Q: The target is the DNA polymerase III epsilon subunit from unclassified Caudoviricetes.

Target sequence: MTRNTEQERKTNMNTLFFDTETTGLVKDRYSATDPRQPMPIQIGLKLDAANRREMMAANYMIIPDGWSMDAKASEITGLTDDMAKEYGTHLITGIEFFLDMVRVSDVIVAHNANFDITVMRRAAKVYYEEIGEEYSDPFEGKTMICTMLASIDIVKALPKRRGQYKWPRLEECIKFFFNEELEGAHDALVDVRACARVYYELLDDGLFSGEYKFAS

Starting minibinder: MTPQERRILELTQQIGGISRQFDVEVARWTQLRDAGAPEEEKQAVERRLDELAAEYRSVKAQRKAARAQ

This is the structural model for those sequences.
């Protein structure tokens, strides 16, 4: 009775795919929680059950609270402070939702995951400050996967320099694995669903070789 | 070994072979780039890489079908 439920819980793995559009570039020389790091302006989420059924998907913006888009970031993404003010969620609500999704997940997946994890650690720092609590790293204890790094030696995108394979863009992975063009790139929901396709392709081939570890 | 298991093994071996050919062609592309070779020589290798990627996808589709039987 309870034994079967416990066994099913132990083997059921929830997977969260996420993608962010941000106010600027991640600054590698600073810690993830440093206030100089960018903030998310748009978050895409896809939560899949162990059988790969999509149980939740969301694409939402965050209302800026004391920060603004870099002009270059706005040009690249097509997102503006005005759009985020009109259509975004309040900061606490939007970040808390992300944290809830991470909490219920066993595996966290992103394409170029170091970037998005850094952004969301910064966002979590802001969240905990706003609620008056001590920072807790939302990714602690989670298995984190970067589809970009996991795809390097499979996609074998043309090397840029010194004999190293290029880090493949998500659209390059989609083209390689499926012979498809990624329509609507930079839409966060499109991107998380494409990331999921790549992740499951890698799993099905037995080609995953390791978890991605991130510096705190 | 069942016929299905033998088929899956054969297709897996083909995938490995395609991957090794891909490595050879990427190494050739890199050599041509470093040597400053004419663009059309690099493009010929890129076309071969496209052909290998198509073969890879085809063999993977066959293996997926074999696993579903």
């Amino acid at each position: 009775m309870t034994r079967n439920t416990e066994q099913e819980r132990k083997t059921n793995m929830n997977t969260l795919f996420f993608d962010t559009e941000t106010t600027g570039l991640v600054k590698d020389r600073y810690s993830a929680t440093d206030p100089r790091q960018p903030m998310p302006i748009q978050i895409g989420l896809k939560l899949d059950a162990a059988n790969r059924r999509e149980m939740m998907a969301a694409n939402y913006m965050i209302i800026p609270d004391g920060w603004s888009m870099d002009a270059k970031a706005s040009e690249i993404t097509g997102l503006t402070d005005d759009m985020a003010k009109e259509y975004g969620t309040h900061l606490i609500t939007g970040i808390e939702f992300f944290l809830d999704m991470v909490r219920v997940s066993d595996v966290i997946v992103a394409h170029n995951a170091n970037f998005d994890i850094t952004v969301m650690r910064r966002a979590a720092k802001v969240y905990y400050e706003e609620i008056g609590e001590e920072y807790s790293d939302p990714f602690e204890g989670k298995t984190m996967i970067c589809t970009m790094l996991a795809s390097i030696d499979i996609v074998k995108a043309l090397p840029k320099r010194r004999g190293q394979y290029k880090w493949p863009r998500l659209e390059e992975c989609i083209k390689f694995f499926f012979n498809e063009e990624l329509e609507g790139a930079h839409d966060a929901l499109v991107d998380v669903r494409a990331c999921a396709r790549v992740y499951y392709e890698l799993l099905d081939d037995g080609l995953f070789s390791g978890e991605y570890k991130f510096a705190s | 070994m069942t016929p299905q298991e033998r088929r899956i093994l054969e297709l897996t071996q083909q995938i490995g072979g395609i991957s090794r050919q891909f490595d050879v062609e990427v190494a050739r592309w890199t050599q041509l780039r470093d040597a400053g070779a004419p663009e059309e020589e690099k493009q010929a290798v890129e076309r071969r890489l496209d052909e290998l990627a198509a073969e890879y996808r085809s063999v993977k589709a066959q293996r997926k079908a074999a696993r579903a039987q």

A: All structures and binding effects here come from computed models of the complex, not from measurements.

Q: In which direction does the binder mutation p.Phe22Asn shift affinity?

A: Downward; predicted affinity drops. In the starting design, Phe22 on helix 1 rests against the target's Lys156 and Phe176. With asparagine, the binder has no reliable placement, which suggests that a small polar group is a poor substitute for this nonpolar contact.

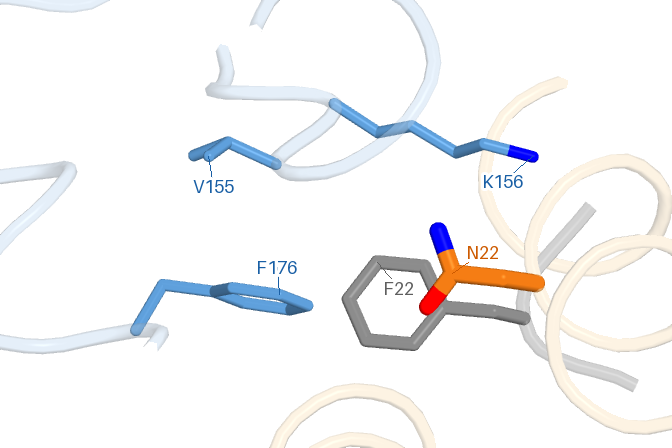
Binder p.Phe22Asn, with the old side chain gray, the new one orange, and target Val155, Lys156 and Phe176 blue. The close-ups each come from a single predicted structure, whose polar contacts are dashed; a bond that most other predictions lack is treated as absent in the text.

Q: How do p.Leu49Ala and p.Arg57Gln rate together?

A: Harmful to predicted binding. On helix 2, Leu49 only grazes target Leu158, while Arg57 hydrogen-bonds to the backbone of target Phe176 and lies against Phe177, Phe178 and Asn179. The variant's pose is uncertain. Arg57 has more contacts to lose, but this step cannot separate the two mutations.

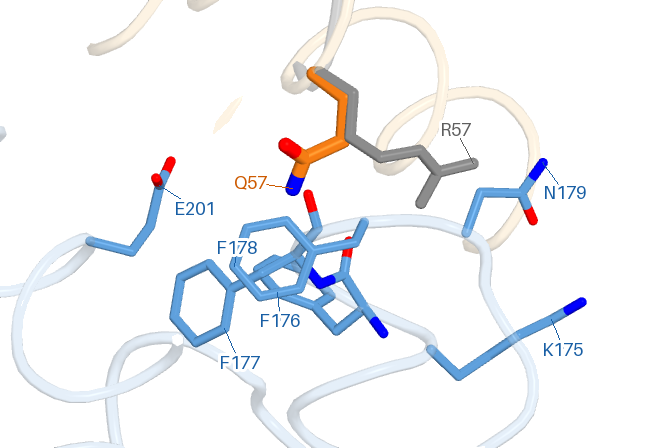
Binder p.Arg57Gln, overlaid on the parent's pose, near target Phe176, Phe177, Phe178 and Asn179.

Q: True or false: p.Thr30Tyr would outperform the parent sequence, meaning the best design so far.

A: False; it is predicted to underperform. Thr30 on helix 1 makes no consistent target contact, and the tyrosine variant cannot be placed with confidence, so the contacts leave this result unexplained.

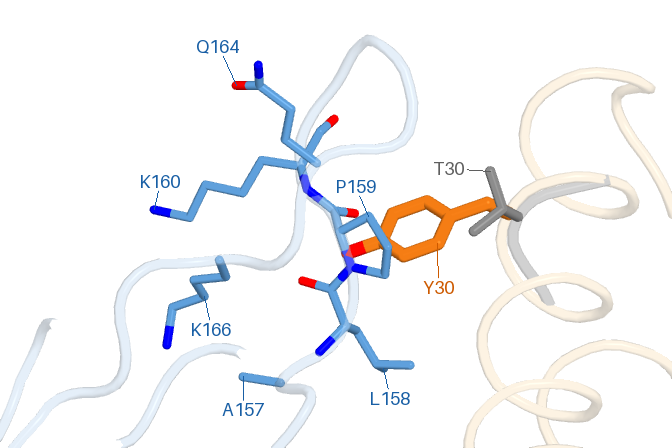
Binder p.Thr30Tyr, overlaid on the parent's pose, near target Leu158, Pro159 and Lys160.

Q: Does combining p.Leu49Phe and p.Lys60His damage binding?

A: It does; modelled binding suffers. Leu49 has just a light touch on target Leu158, but Lys60, also on helix 2, forms salt bridges with target Glu201 and Asp205. No dependable pose emerges for the variant. Histidine, shorter and mostly uncharged, may serve those acids poorly, though the bulkier residue at 49 could also matter.

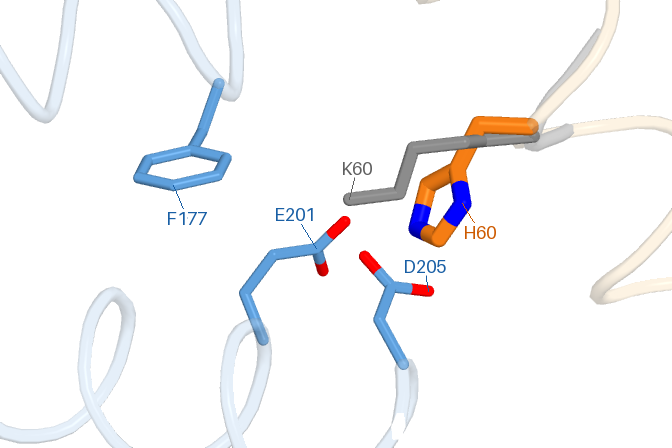
Binder p.Lys60His, overlaid on the parent's pose, near target Phe177, Glu201 and Asp205.

Q: Is p.Arg33Gly with p.Ala53Leu predicted to be an improvement?

A: No, a setback. Arg33 on helix 1 hydrogen-bonds to the backbone of target Lys160, and Ala53 on helix 2 sits against target Phe176. How the variant binds is unresolved. Glycine might loosen the helix, or leucine might crowd Phe176.

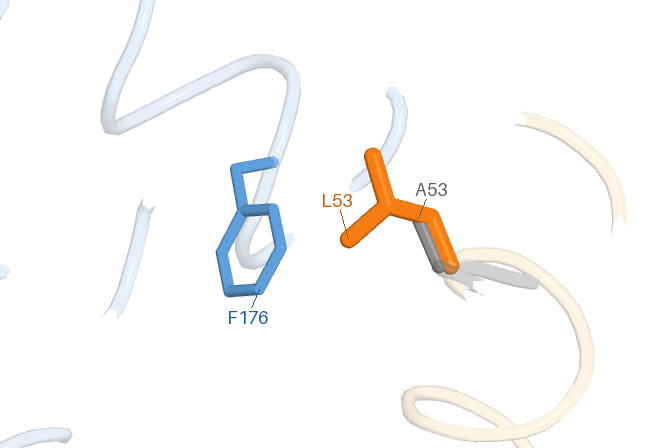
Binder p.Ala53Leu, overlaid on the parent's pose, beside target Phe176.

Q: Say whether p.Ser19Glu plus p.Lys60Tyr hurts or helps.

A: It hurts predicted binding. Ser19 on helix 1 brushes target Lys156, and Lys60 pairs with target Glu201 and Asp205. The variant yields no trustworthy contacts. Tyrosine lacks the charge for those salt bridges, a plausible cost, but the glutamate may contribute too.

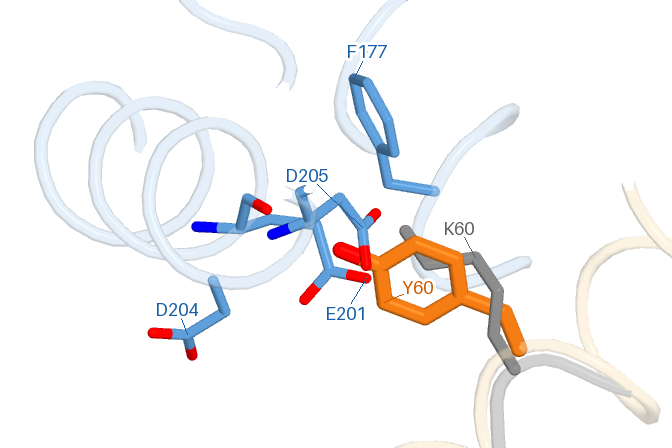
Binder p.Lys60Tyr, overlaid on the parent's pose, near target Glu201, Asp204 and Asp205.

Q: Which way does affinity move with p.Ser19Glu and p.Arg33Gln?

A: Downward, according to the prediction. The pair replaces the residues that meet target Lys156 and the Lys160 backbone, and leaves the pose in doubt. Both steps containing Glu19 fare worse despite the nearby target lysine, although neither isolates it.

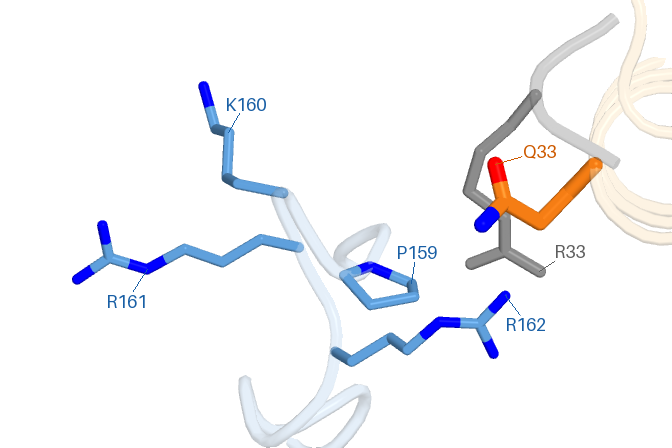
Binder p.Arg33Gln beside target Pro159, Lys160, Arg161 and Arg162.

Q: Rate p.Arg57Asn on its own.

A: Most likely harmful, as modelled. The variant has no well-defined position on the target. Asparagine is uncharged and probably too short to reproduce arginine's bond to the target's Phe176 backbone while also lying along Phe177 to Asn179.

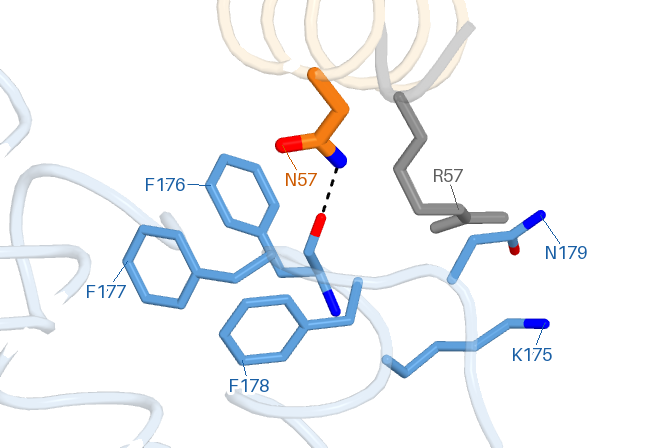
Binder p.Arg57Asn beside target Lys175 through Asn179.

Q: True or false: p.Lys60Arg would outperform the parent sequence.

A: True; it is predicted to bind better. Arginine keeps the salt bridges to target Glu201 and Asp205, and adds packing against Glu201 and a hydrogen bond to its backbone. Its broad guanidinium group offers more hydrogen-bond donors, which may explain the gain. Elsewhere, binder Tyr56 now meets target Ile154, and binder Lys64 pairs with target Asp204. This variant replaces the starting design as the parent sequence.

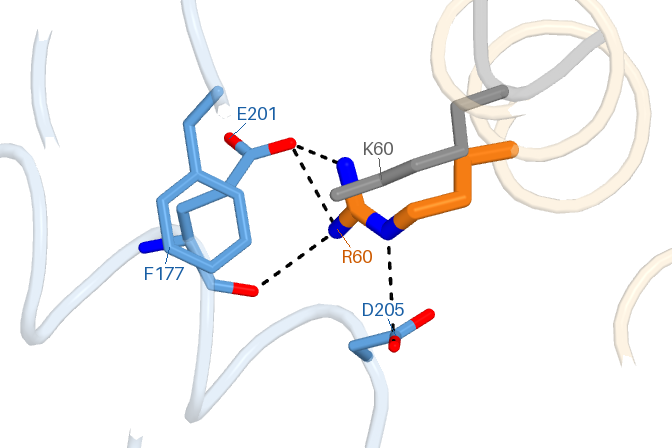
Binder p.Lys60Arg beside target Phe177, Glu201 and Asp205.

Q: Assess whether p.Trp29Phe with p.Arg57Asp damages binding.

A: It does; predicted binding suffers badly. Trp29 on helix 1 leans on target Leu158, and Arg57 spans target Phe176 to Asn179. No convincing complex emerges afterward. A smaller ring may cover the leucine less well, and a short acid is unlikely to replace arginine, but each one's share is unknown.

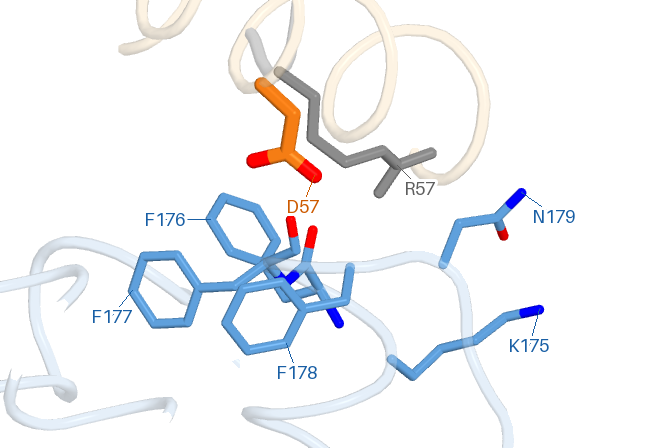
Binder p.Arg57Asp, overlaid on the parent's pose, near target Lys175 through Asn179.

Q: Is p.Glu46Phe expected to improve on the parent sequence?

A: No, it is expected to bind less well. Glu46 on helix 2 lies against target Leu158. Phenylalanine might seem a natural partner for leucine, yet the variant's placement is unreliable, and the contacts do not show why.

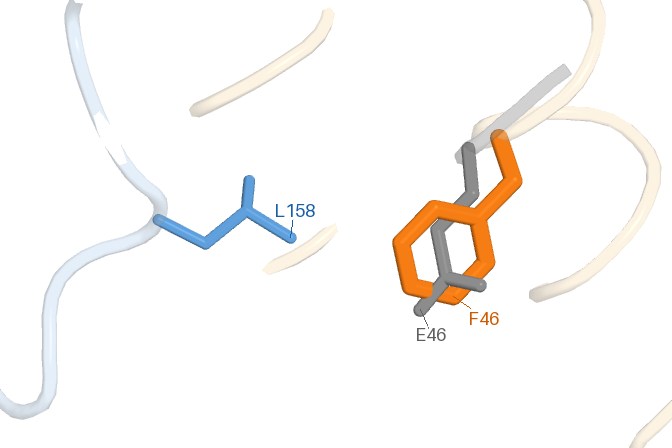
Binder p.Glu46Phe beside target Leu158.

Q: Does p.Val26Met hurt or help?

A: It greatly hurts computed binding. Val26 on helix 1 nestles among the target's loop residues Leu158, Pro159 and Tyr165. With methionine there is no clear binding mode, perhaps because the site suits a compact, branched side chain.

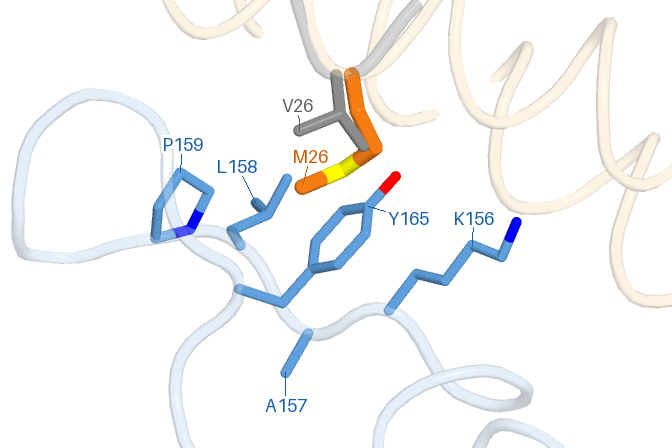
Binder p.Val26Met among target Leu158, Pro159 and Tyr165.

Q: Predict how p.Val26Phe shifts affinity.

A: Downward; modelled affinity drops. Valine's contacts with that same loop again give way to an uncertain pose. Both larger residues fare worse, suggesting limited room, though size alone does not explain why methionine costs more.

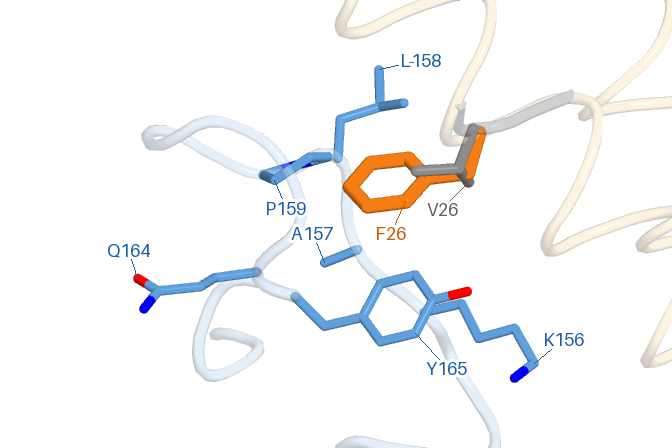
Binder p.Val26Phe, overlaid on the parent's pose, near target Leu158, Pro159 and Tyr165.

Q: How does p.Arg57Ser rate?

A: Very harmful to predicted binding. The variant cannot be positioned reliably. Like asparagine, serine can form hydrogen bonds but presumably lacks the reach to cover target Phe176 to Asn179, so polarity alone seems insufficient.

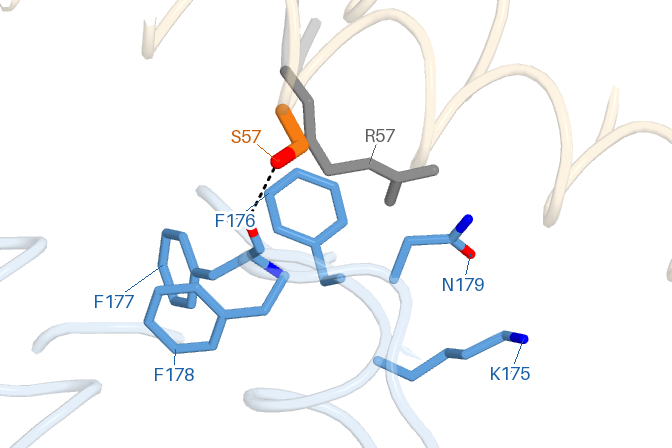
Binder p.Arg57Ser beside target Lys175 through Asn179.

Q: True or false: p.Phe22Met would outperform the parent sequence.

A: True, and by a large predicted margin. Methionine touches the same target residues as phenylalanine, Lys156 and Phe176, while binder Val26 gains contact with target Lys160. A flexible chain may fit here better than a rigid ring while supplying the nonpolar surface that asparagine lacks. The parent sequence now carries Met22 and Arg60.

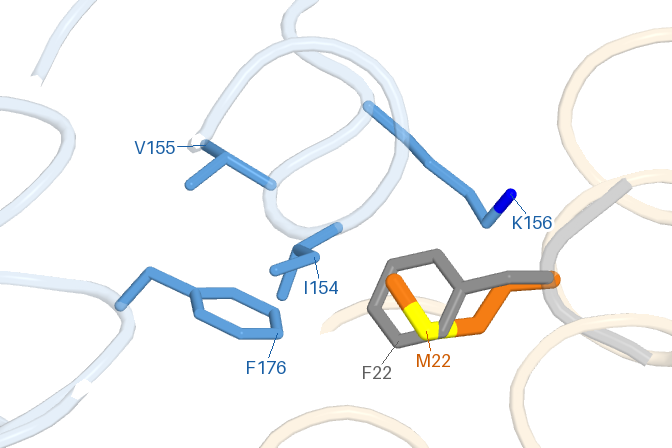
Binder p.Phe22Met near target Ile154, Val155, Lys156 and Phe176.

Q: Does p.Gln13Ala damage binding?

A: It doesn't; predicted binding is about the same. Neither residue at this helix 1 position steadily touches the target. Binder Val26 trades target Lys160 for Pro159, binder Arg33 bonds to the Pro159 backbone, and binder Glu46 meets target Leu158, with no clear net benefit. The mutation is not kept.

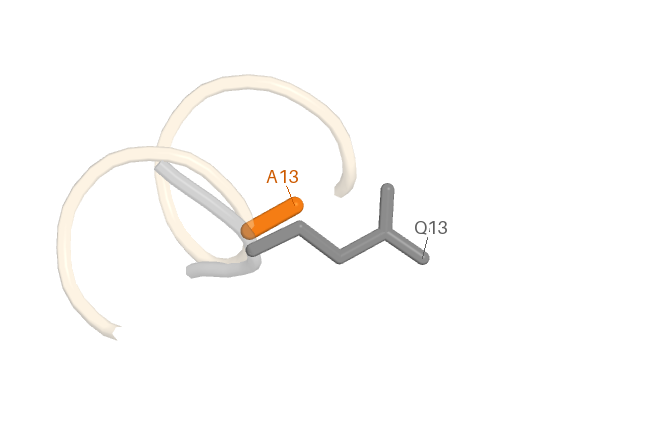
Binder p.Gln13Ala, with no target residue close enough to draw.

Q: Are p.Arg20Ala and p.Arg60Lys together predicted to be an improvement?

A: Yes, an improvement. Position 20 on helix 1 has no lasting target contact before or after. Lys60 keeps both salt bridges and the packing against target Glu201, but gives up arginine's packing against Phe177 and Asp205. Binder Tyr56 loses target Ile154, and binder Lys64 loses target Asp204. Binder Val26, Arg33 and Glu46 shift as they do with p.Gln13Ala.

Those shifts bring no gain in that step, and arginine beats lysine when compared alone in the starting design, so the contacts do not explain this result. Removing Arg20 may help indirectly, but its effect is not isolated. Both mutations enter the parent sequence.

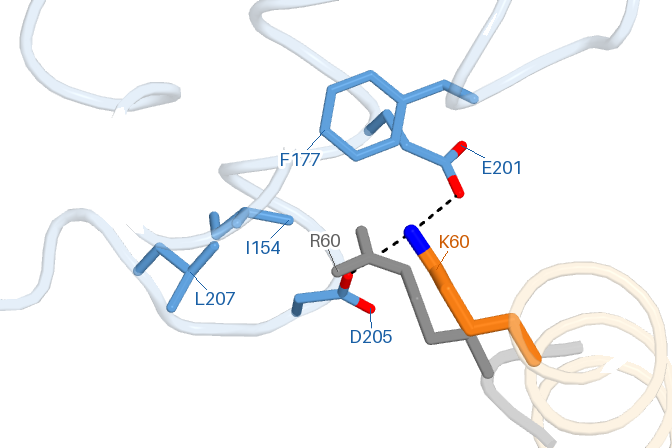
Binder p.Arg60Lys near target Phe177, Glu201 and Asp205.

Q: Say whether p.Arg33Asp hurts or helps.

A: Neither; predicted binding is roughly equal. Arginine's hydrogen bonds to the backbone of target Pro159 and Lys160 give way to a salt bridge with target Arg161, which may compensate. Binder Val26 moves from target Pro159 to Lys160, and binder Leu49 replaces Glu46 against target Leu158. The parent sequence keeps Arg33.

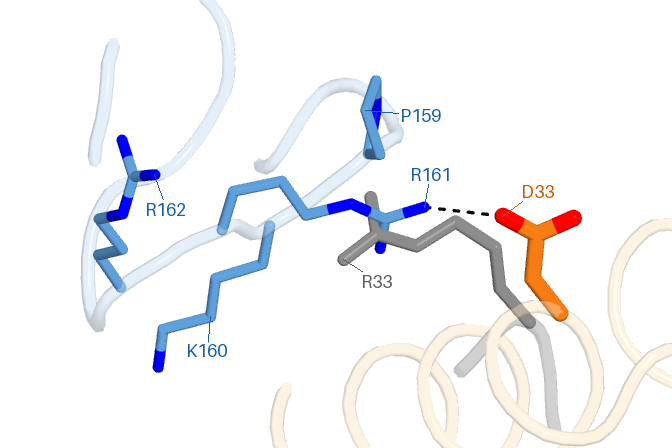
Binder p.Arg33Asp beside target Pro159, Lys160, Arg161 and Arg162.

Q: Which design is best overall?

A: The one carrying p.Arg20Ala and p.Phe22Met, with position 60 back at lysine. Its interface is confidently modelled, and it is predicted to bind far better than the starting design.

Final sequence: MTPQERRILELTQQIGGISAQMDVEVARWTQLRDAGAPEEEKQAVERRLDELAAEYRSVKAQRKAARAQ

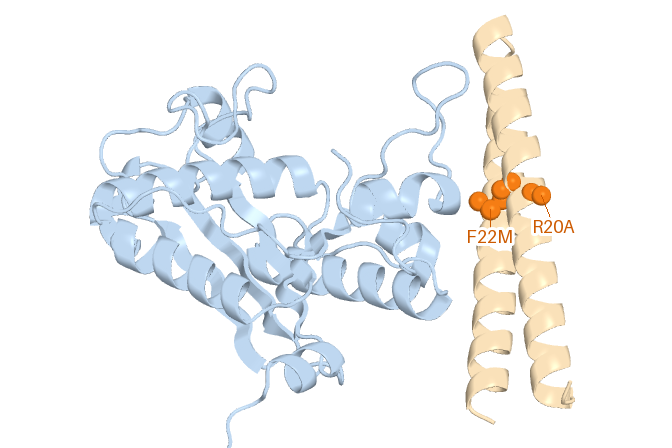
The whole final complex, with the target pale blue, the binder pale orange, and side chains that differ from the start as orange spheres.

Q: What does this target want from a binder?

A: The predictions favor a closely fitted nonpolar center with charged residues around it. On helix 1, that means flexible methionine at 22 against target Lys156 and Phe176, and compact valine at 26 against target Leu158, Pro159 and Tyr165. On helix 2, they favor arginine at 57 along target Phe176 to Asn179, and lysine or arginine at 60 facing target Glu201 and Asp205.

Other modelled contacts are not tested singly. Binder Trp29 covers target Leu158 and Pro159, binder Ala53 and Tyr56 meet target Phe176, and binder Asp23 and Arg63 pair with target Lys156 and Asp205, respectively.

Binder position 33 accepts either arginine or aspartate. The predictions disfavor asparagine at 22, larger side chains at 26, short ones at 57, tyrosine at 30 and phenylalanine at 46. On the weaker evidence of paired mutations, they also argue against glutamate at 19 and against losing the positive charge at 60.